User: Which surface of the target, the flavoprotein NrdI from Bacteroidota, does this nanobody cover?

Target: MQNWIYYDSKTGNVDRFVHKLEAKTGWTIRRINEDLAISEPGHLITFTTGKGEVPIVTDRFMQQNHAFIRTVSASGNKNWGQNYGRAADRVAALYKLPLLFKFELSGSMLDVQQYIDKIIEYHEYYEHQESNDYQKMDIA

Starting nanobody: QVQLQESGGGLVQAGGSLRLSCVASGRTFRIYNMVWFRQAPGKERKFVAAIRDDLISYAESVKGRFTISRDNAKNTVHLQMNSLKPEDTAVYYCHSTLRYTMDQYWGKGTQVTVSS

In silico complex, binder last:
Amino acid sequence: MQNWIYYDSKTGNVDRFVHKLEAKTGWTIRRINEDLAISEPGHLITFTTGKGEVPIVTDRFMQQNHAFIRTVSASGNKNWGQNYGRAADRVAALYKLPLLFKFELSGSMLDVQQYIDKIIEYHEYYEHQESNDYQKMDIA
Amino acid sequence: QVQLQESGGGLVQAGGSLRLSCVASGRTFRIYNMVWFRQAPGKERKFVAAIRDDLISYAESVKGRFTISRDNAKNTVHLQMNSLKPEDTAVYYCHSTLRYTMDQYWGKGTQVTVSS
């Protein structure tokens, strides 16, 4: 299955993570900017500022494109305690989207594999739900 | 599974208004979003407005002039276009993705022409 991964990166952490992800999956990665308007549905990976705020580019991108985004994930730093990955929590709450995954810095290859597994699980969950709804329609 | 049909296009003078509609049919309970795009001759297709549940977004070029709204009882999305400009001239397309599978659907489009 082809997936689109839209990402924001400040210090290169998310950039390095998504390039490892691309190499392993062949999925399409796209670095976002304030003006990017998308039409392909996909997933967001962002980062958290030290104060737990949503990055400016991520905020502007989501204001325009949230209708195409299915899940939110973020890089963070556990040294920030309660602010670890908080930008993803804020975005997910504001736009009523699932928070999928948080990882530290650029992530290990284990983190990359775990992210892949969660994306696949998300798709399988929705396939299962779609099948159940279809069966209910046929009965009715 | 889902069919989309646009209507309401036409010729209008600059400063005028048009109201587009997109009627969805088929398995509409599976729809995740309803989106308007437009495409001018020789240009790429561009985002105009979207609605997902109670959340709405607009392209910067149409904010304050265009309003998207939804009539769930009729499975219809409207685009009210006010203060139209010649640069709004395009074929307007209704677009949707499904809630569960990310499948995409497009209408055939409706022409909007704004004369100066």

Advisor: It covers the target's helix and loop from Q64 to R70, with patches around P41 and Y95 and the helix running from Y126 to M137. Nanobody numbering is sequential. Every structure and binding outcome here is computed, and none is measured.

User: Would ordering Y32->F/N33->H/Y100->S give me a better binder?

Advisor: No, a worse one is predicted. In CDR1, F32 lacks the hydroxyl that bonds to the target's I69 backbone, while H33 keeps the bond to A67. In CDR3, S100 finds new hydrogen bonds but gives up the one to the target's D133 and the ring lying along that helix, which may cost more.

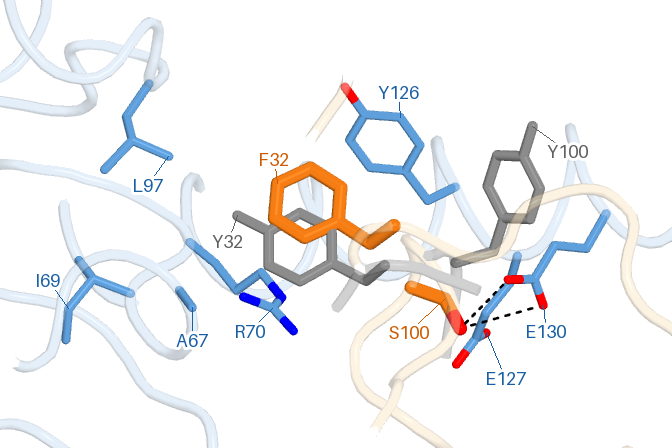
Y100->S/Y32->F near target I69, R70, Y126 and E130, with old side chains gray, new ones orange and target residues blue. Dashes in these pictures mark polar contacts in a single prediction; the discussion ignores those that don't recur across predictions.

User: What does D54->S/L98->W/Q104->R do to binding?

Advisor: Predicted binding becomes much weaker, with no reliable placement on the target. The changes remove a CDR2 salt bridge to the target's K96, add bulk where CDR3's backbone meets R70, and replace a hydrogen-bond partner of E40. Any could be responsible.

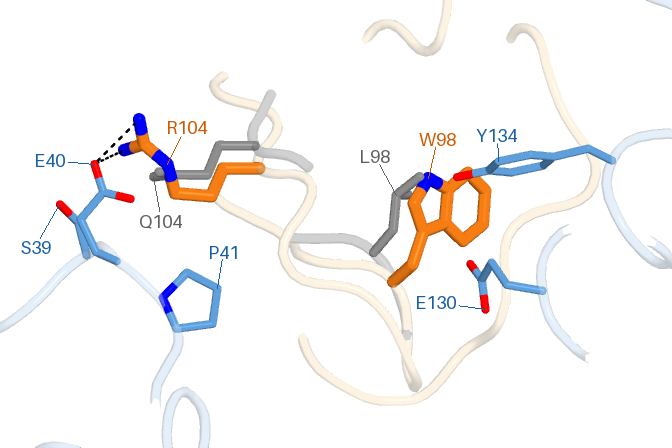
Q104->R/L98->W with target E40, P41 and Y134.

User: Is binding preserved, improved or reduced after V35->L/T101->D?

Advisor: Sharply reduced in the prediction, which finds no dependable complex. The binder's V35 rests against the target's F68, where leucine may not fit. T101 only grazes the target's E130, which aspartate could repel.

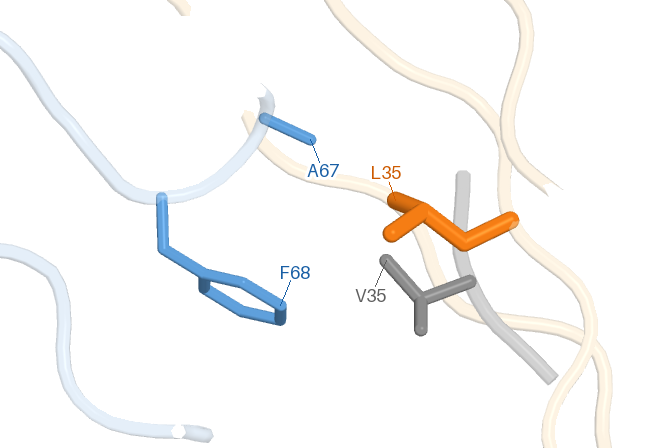
V35->L beside target A67 and F68.

User: Would you expect Y32->Q/S57->G to destabilise the complex?

Advisor: Yes, severely; the modelled arrangement becomes uncertain. The binder loses a ring against the target's R70 and a CDR2 serine touching Q64 and H66, so two patches probably lose support together.

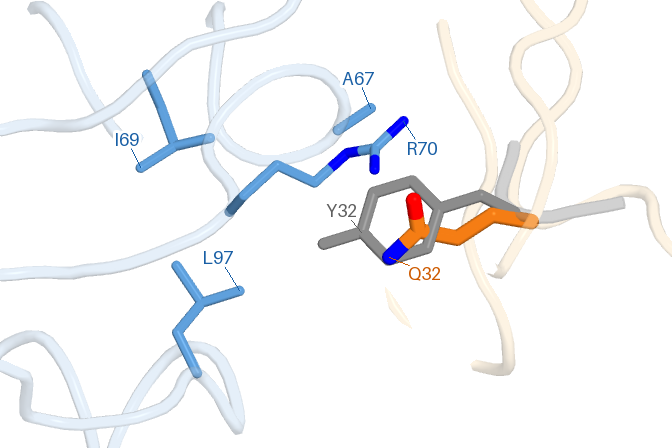
Y32->Q near target I69, R70 and L97.

User: Would R52->Y/Y58->F be a better binder to order?

Advisor: No, it is predicted to be far worse, with no trustworthy docking. In CDR2, R52 bonds to the target's Y95 backbone, a reach tyrosine may not reproduce. Y58 merely brushes the target's Q64, making it the less likely cause.

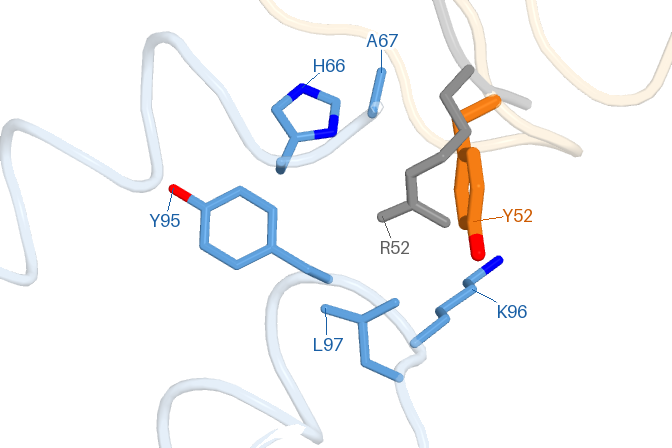
R52->Y near target A67, Y95 and K96.

User: What consequence does F29->Y/L98->Q have?

Advisor: Predicted binding becomes stronger, and this variant is now the current lead. CDR1's Y29 keeps the contact with the target's M137 and adds Y134, while Q98 retains the backbone bond to R70. The broader aromatic contact may help, but neither change is tested alone.

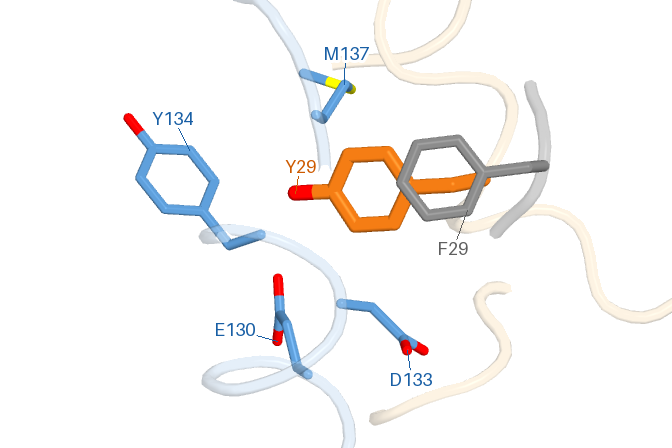
F29->Y beside target Y134 and M137.

User: Does binding hold up after Y29->S/Q98->L/Q104->E?

Advisor: It is reduced in the prediction. S29 no longer reaches the target's Y134 and M137, though L98 still bonds to R70. CDR3's Q104, which bonds to the target's S39 backbone in the current lead, becomes an acid beside E40, where repulsion is plausible.

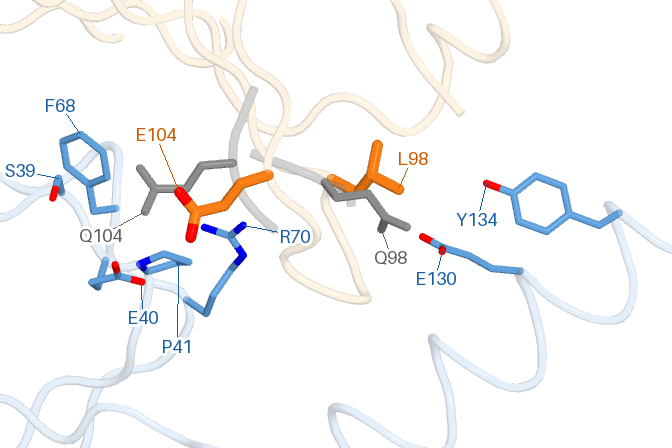
Q104->E/Q98->L with target S39, E40, P41 and R70.

User: Should I expect L55->P/Q98->G to destabilise the complex?

Advisor: Yes, markedly so in the model. CDR2's P55 still touches the target's Y95 and adds H66, and G98 keeps its bond to R70, though other CDR3 contacts disappear. The local contacts hardly explain the drop; proline's rigidity or glycine's flexibility may disturb the loops.

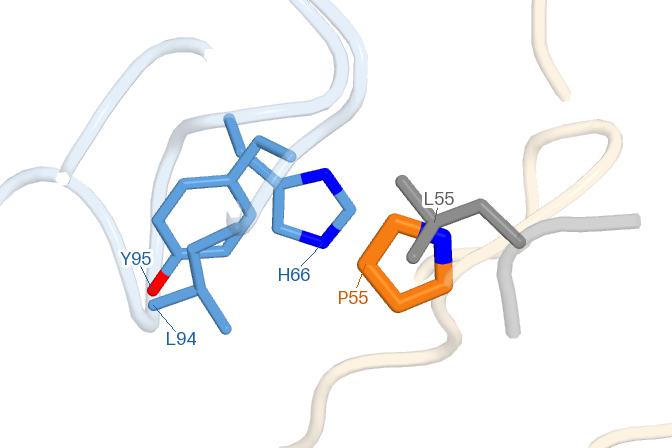
L55->P near target H66, L94 and Y95.

User: Would ordering R30->G/S57->W get me a better binder?

Advisor: Yes, a better one is predicted, and it becomes the current lead. Where S57 bonds to the target's H66, tryptophan spreads across H66, Y95 and K96 and bonds to the L94 backbone. That wider coverage may outweigh G30's loss of a salt bridge to the target's E130.

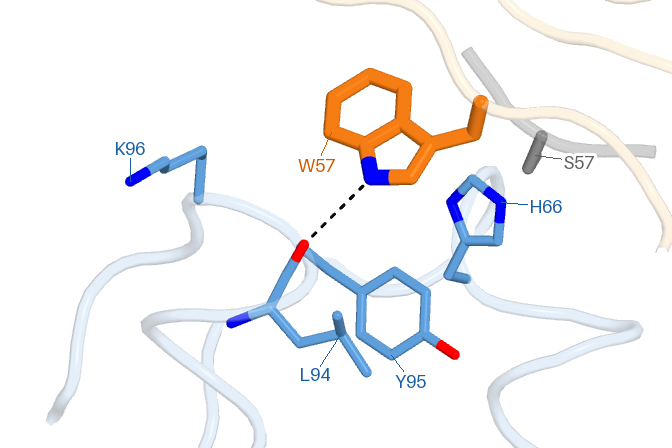
S57->W against target H66, L94, Y95 and K96.

User: How does Y32->W/Y100->W affect binding?

Advisor: Predicted binding is about unchanged, so the current lead stays. W32 keeps the target's R70 and adds L97. W100 covers the same helix face as tyrosine but loses the hydrogen bond to the target's D133. Both sites seem to accept a larger ring.

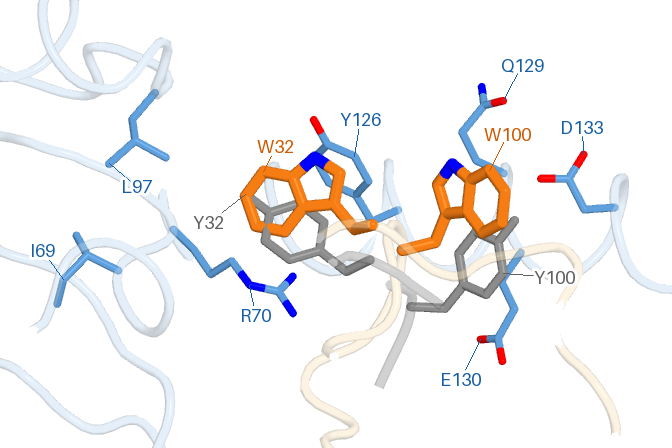
Y100->W/Y32->W with target R70, L97, Y126 and D133.

User: Is binding preserved, improved or reduced with R52->W/H95->T?

Advisor: Greatly reduced, as predicted from a complex that can no longer be placed reliably. The binder gives up R52's hydrogen bonds to the backbone of target Y95 and K96, along with its own H95 ring against the target's F68. Either loss could matter.

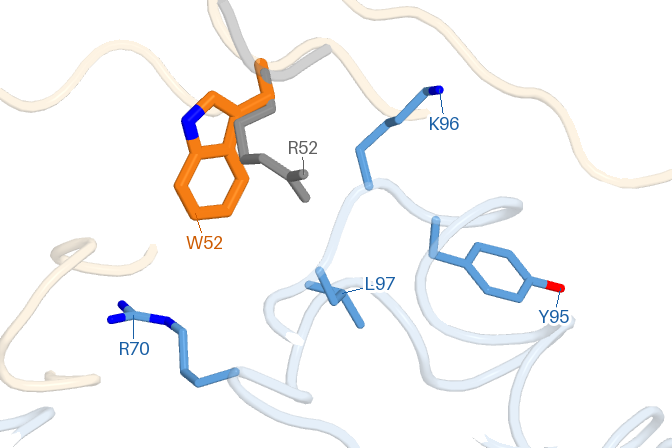
R52->W laid onto the earlier design's pose, near target Y95, K96 and L97.

User: Would T97->R/Y100->L destabilise the complex?

Advisor: Yes, strong destabilisation is expected. CDR3's T97 hydrogen-bonds to the target's R70, whereas arginine brings a like charge close to it, and the binder's Y32 and Q98 lose their hold there too. L100 keeps the target's Y126 and Q129 but loses E130 and D133. Repulsion and reduced coverage probably combine.

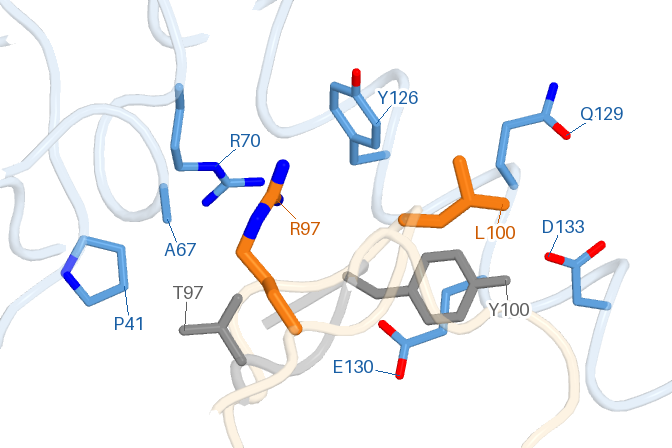
Y100->L/T97->R with target R70, Y126, Q129 and D133.

User: Is M102->N/Q104->A a better binder to order?

Advisor: No, it is predicted to be worse. CDR3's M102 nestles among the target's P41, R70 and H123, while the shorter, polar asparagine makes only glancing contacts. A104 scarcely reaches P41, and the binder's Q98 and R99 lose their backbone bonds to R70. Filling this space may steady the loop.

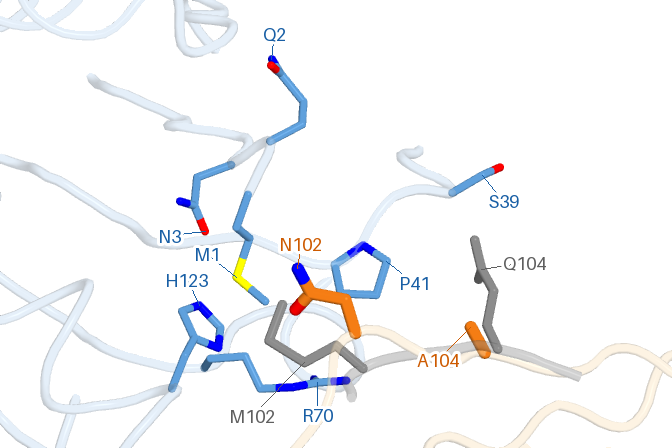
M102->N/Q104->A near target P41, R70 and H123.

User: What follows for binding from A50->S/W57->F/Q104->V?

Advisor: Predicted binding becomes stronger, making this the current lead. F57 still covers the target's H66, Y95 and K96, V104 sits against P41, and CDR2's S50, like alanine, only skims H66. Backbone bonds to the target's L94 and S39 are lost, so the contacts leave the gain unexplained.

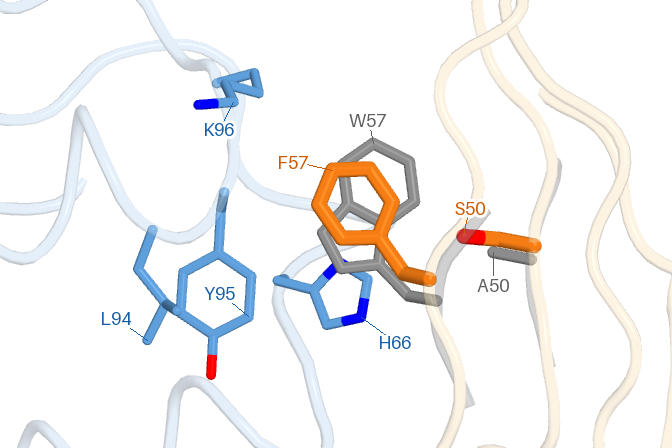
W57->F/A50->S near target H66, Y95 and K96.

User: Does Y29->S/V104->E preserve, improve or reduce binding?

Advisor: It reduces predicted binding. S29 loses the target's M137, and E104 trades the nonpolar contact with P41 for S39, close to acidic E40. The binder's Y100 also loses its bond to D133. Serine 29 and glutamate 104 again appear together, so their effects cannot be separated.

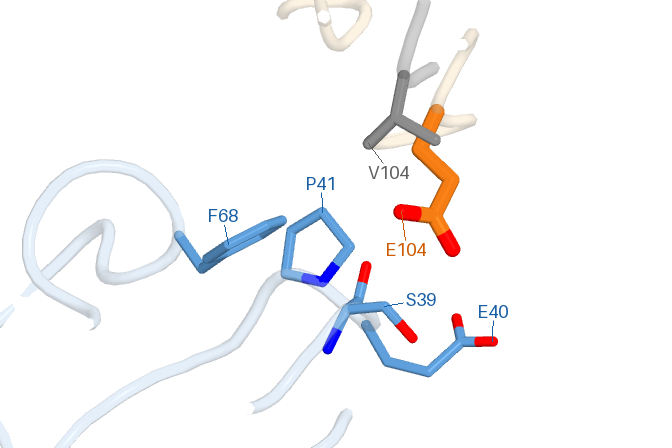
V104->E beside target S39, E40 and P41.

User: Do you expect L55->Y/F57->M to destabilise the complex?

Advisor: No, predicted stability stays about the same, and the current lead is kept. M57 holds the target's H66 and Y95 but releases K96. Y55 keeps leucine's contact with K96, adds Y95 and bonds to the L94 backbone, so these neighbours may compensate for each other.

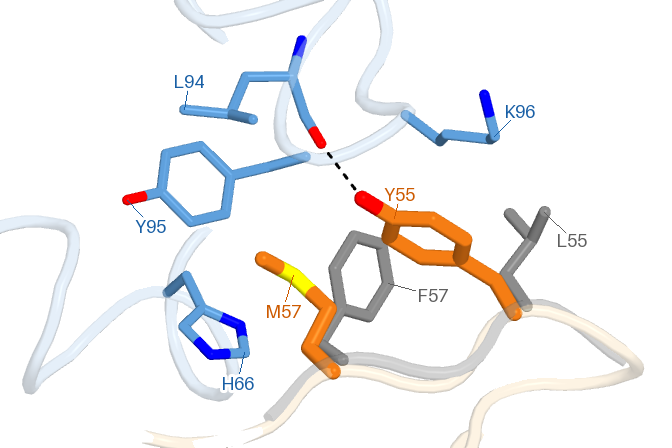
F57->M/L55->Y with target H66, L94, Y95 and K96.

User: Would ordering R52->E/V104->I give me a better binder?

Advisor: No, a far worse one is predicted. Glutamate cannot donate arginine's hydrogen bonds to the backbone of target Y95 and K96, and it makes no lasting contact. CDR3 also loses backbone bonds to R70. I104 still touches the target's P41, so suspicion falls mainly on position 52.

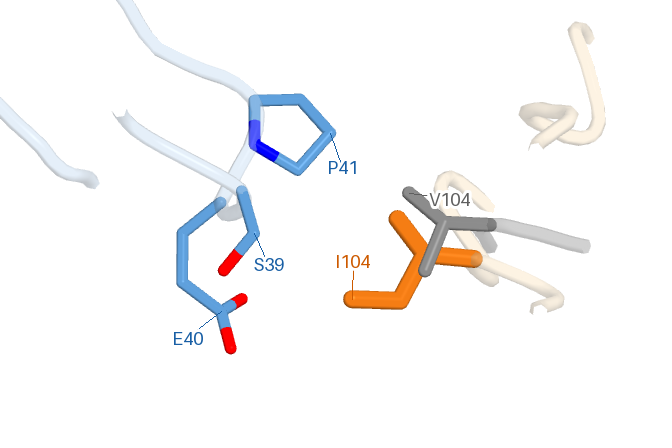
V104->I beside target S39, E40 and P41.

User: Which design comes out best overall?

Advisor: The one carrying F29->Y/R30->G/A50->S/S57->F/L98->Q/Q104->V. It is predicted to bind far better than the start, with a confidently modelled interface.

Its sequence is: QVQLQESGGGLVQAGGSLRLSCVASGRTYGIYNMVWFRQAPGKERKFVASIRDDLIFYAESVKGRFTISRDNAKNTVHLQMNSLKPEDTAVYYCHSTQRYTMDVYWGKGTQVTVSS

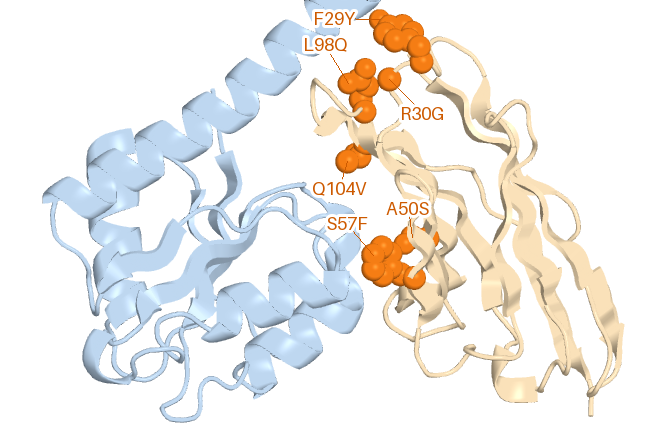
The whole final complex, target pale blue and binder pale orange, with side chains that differ from the start as orange spheres.

User: What does this target want from a binder?

Advisor: Since the changes come in groups, single-position lessons are inferences. The predictions favor arginine at binder position 52, donating hydrogen bonds to the backbone of target Y95 and K96; every variant replacing it fares far worse. Nearby, they favor a large, mostly nonpolar side chain at 57, covering the target's H66 and Y95.

Around the target's R70, they favor an aromatic at binder position 32 and a CDR3 whose backbone bonds from Q98 and R99 stay intact. The binder's M102 and V104 supply nonpolar contact with the target's P41, while F37, H95 and W106 surround its F68. Along the target's final helix, tyrosine or tryptophan suits binder position 100, and tyrosine suits 29.

The predictions argue against positive charge facing the target's R70, negative charge beside its E40, and shrinking the binder's side chains at 29, 100 or 102. Proline at 55 with glycine at 98 also fares poorly, even though both keep their contacts.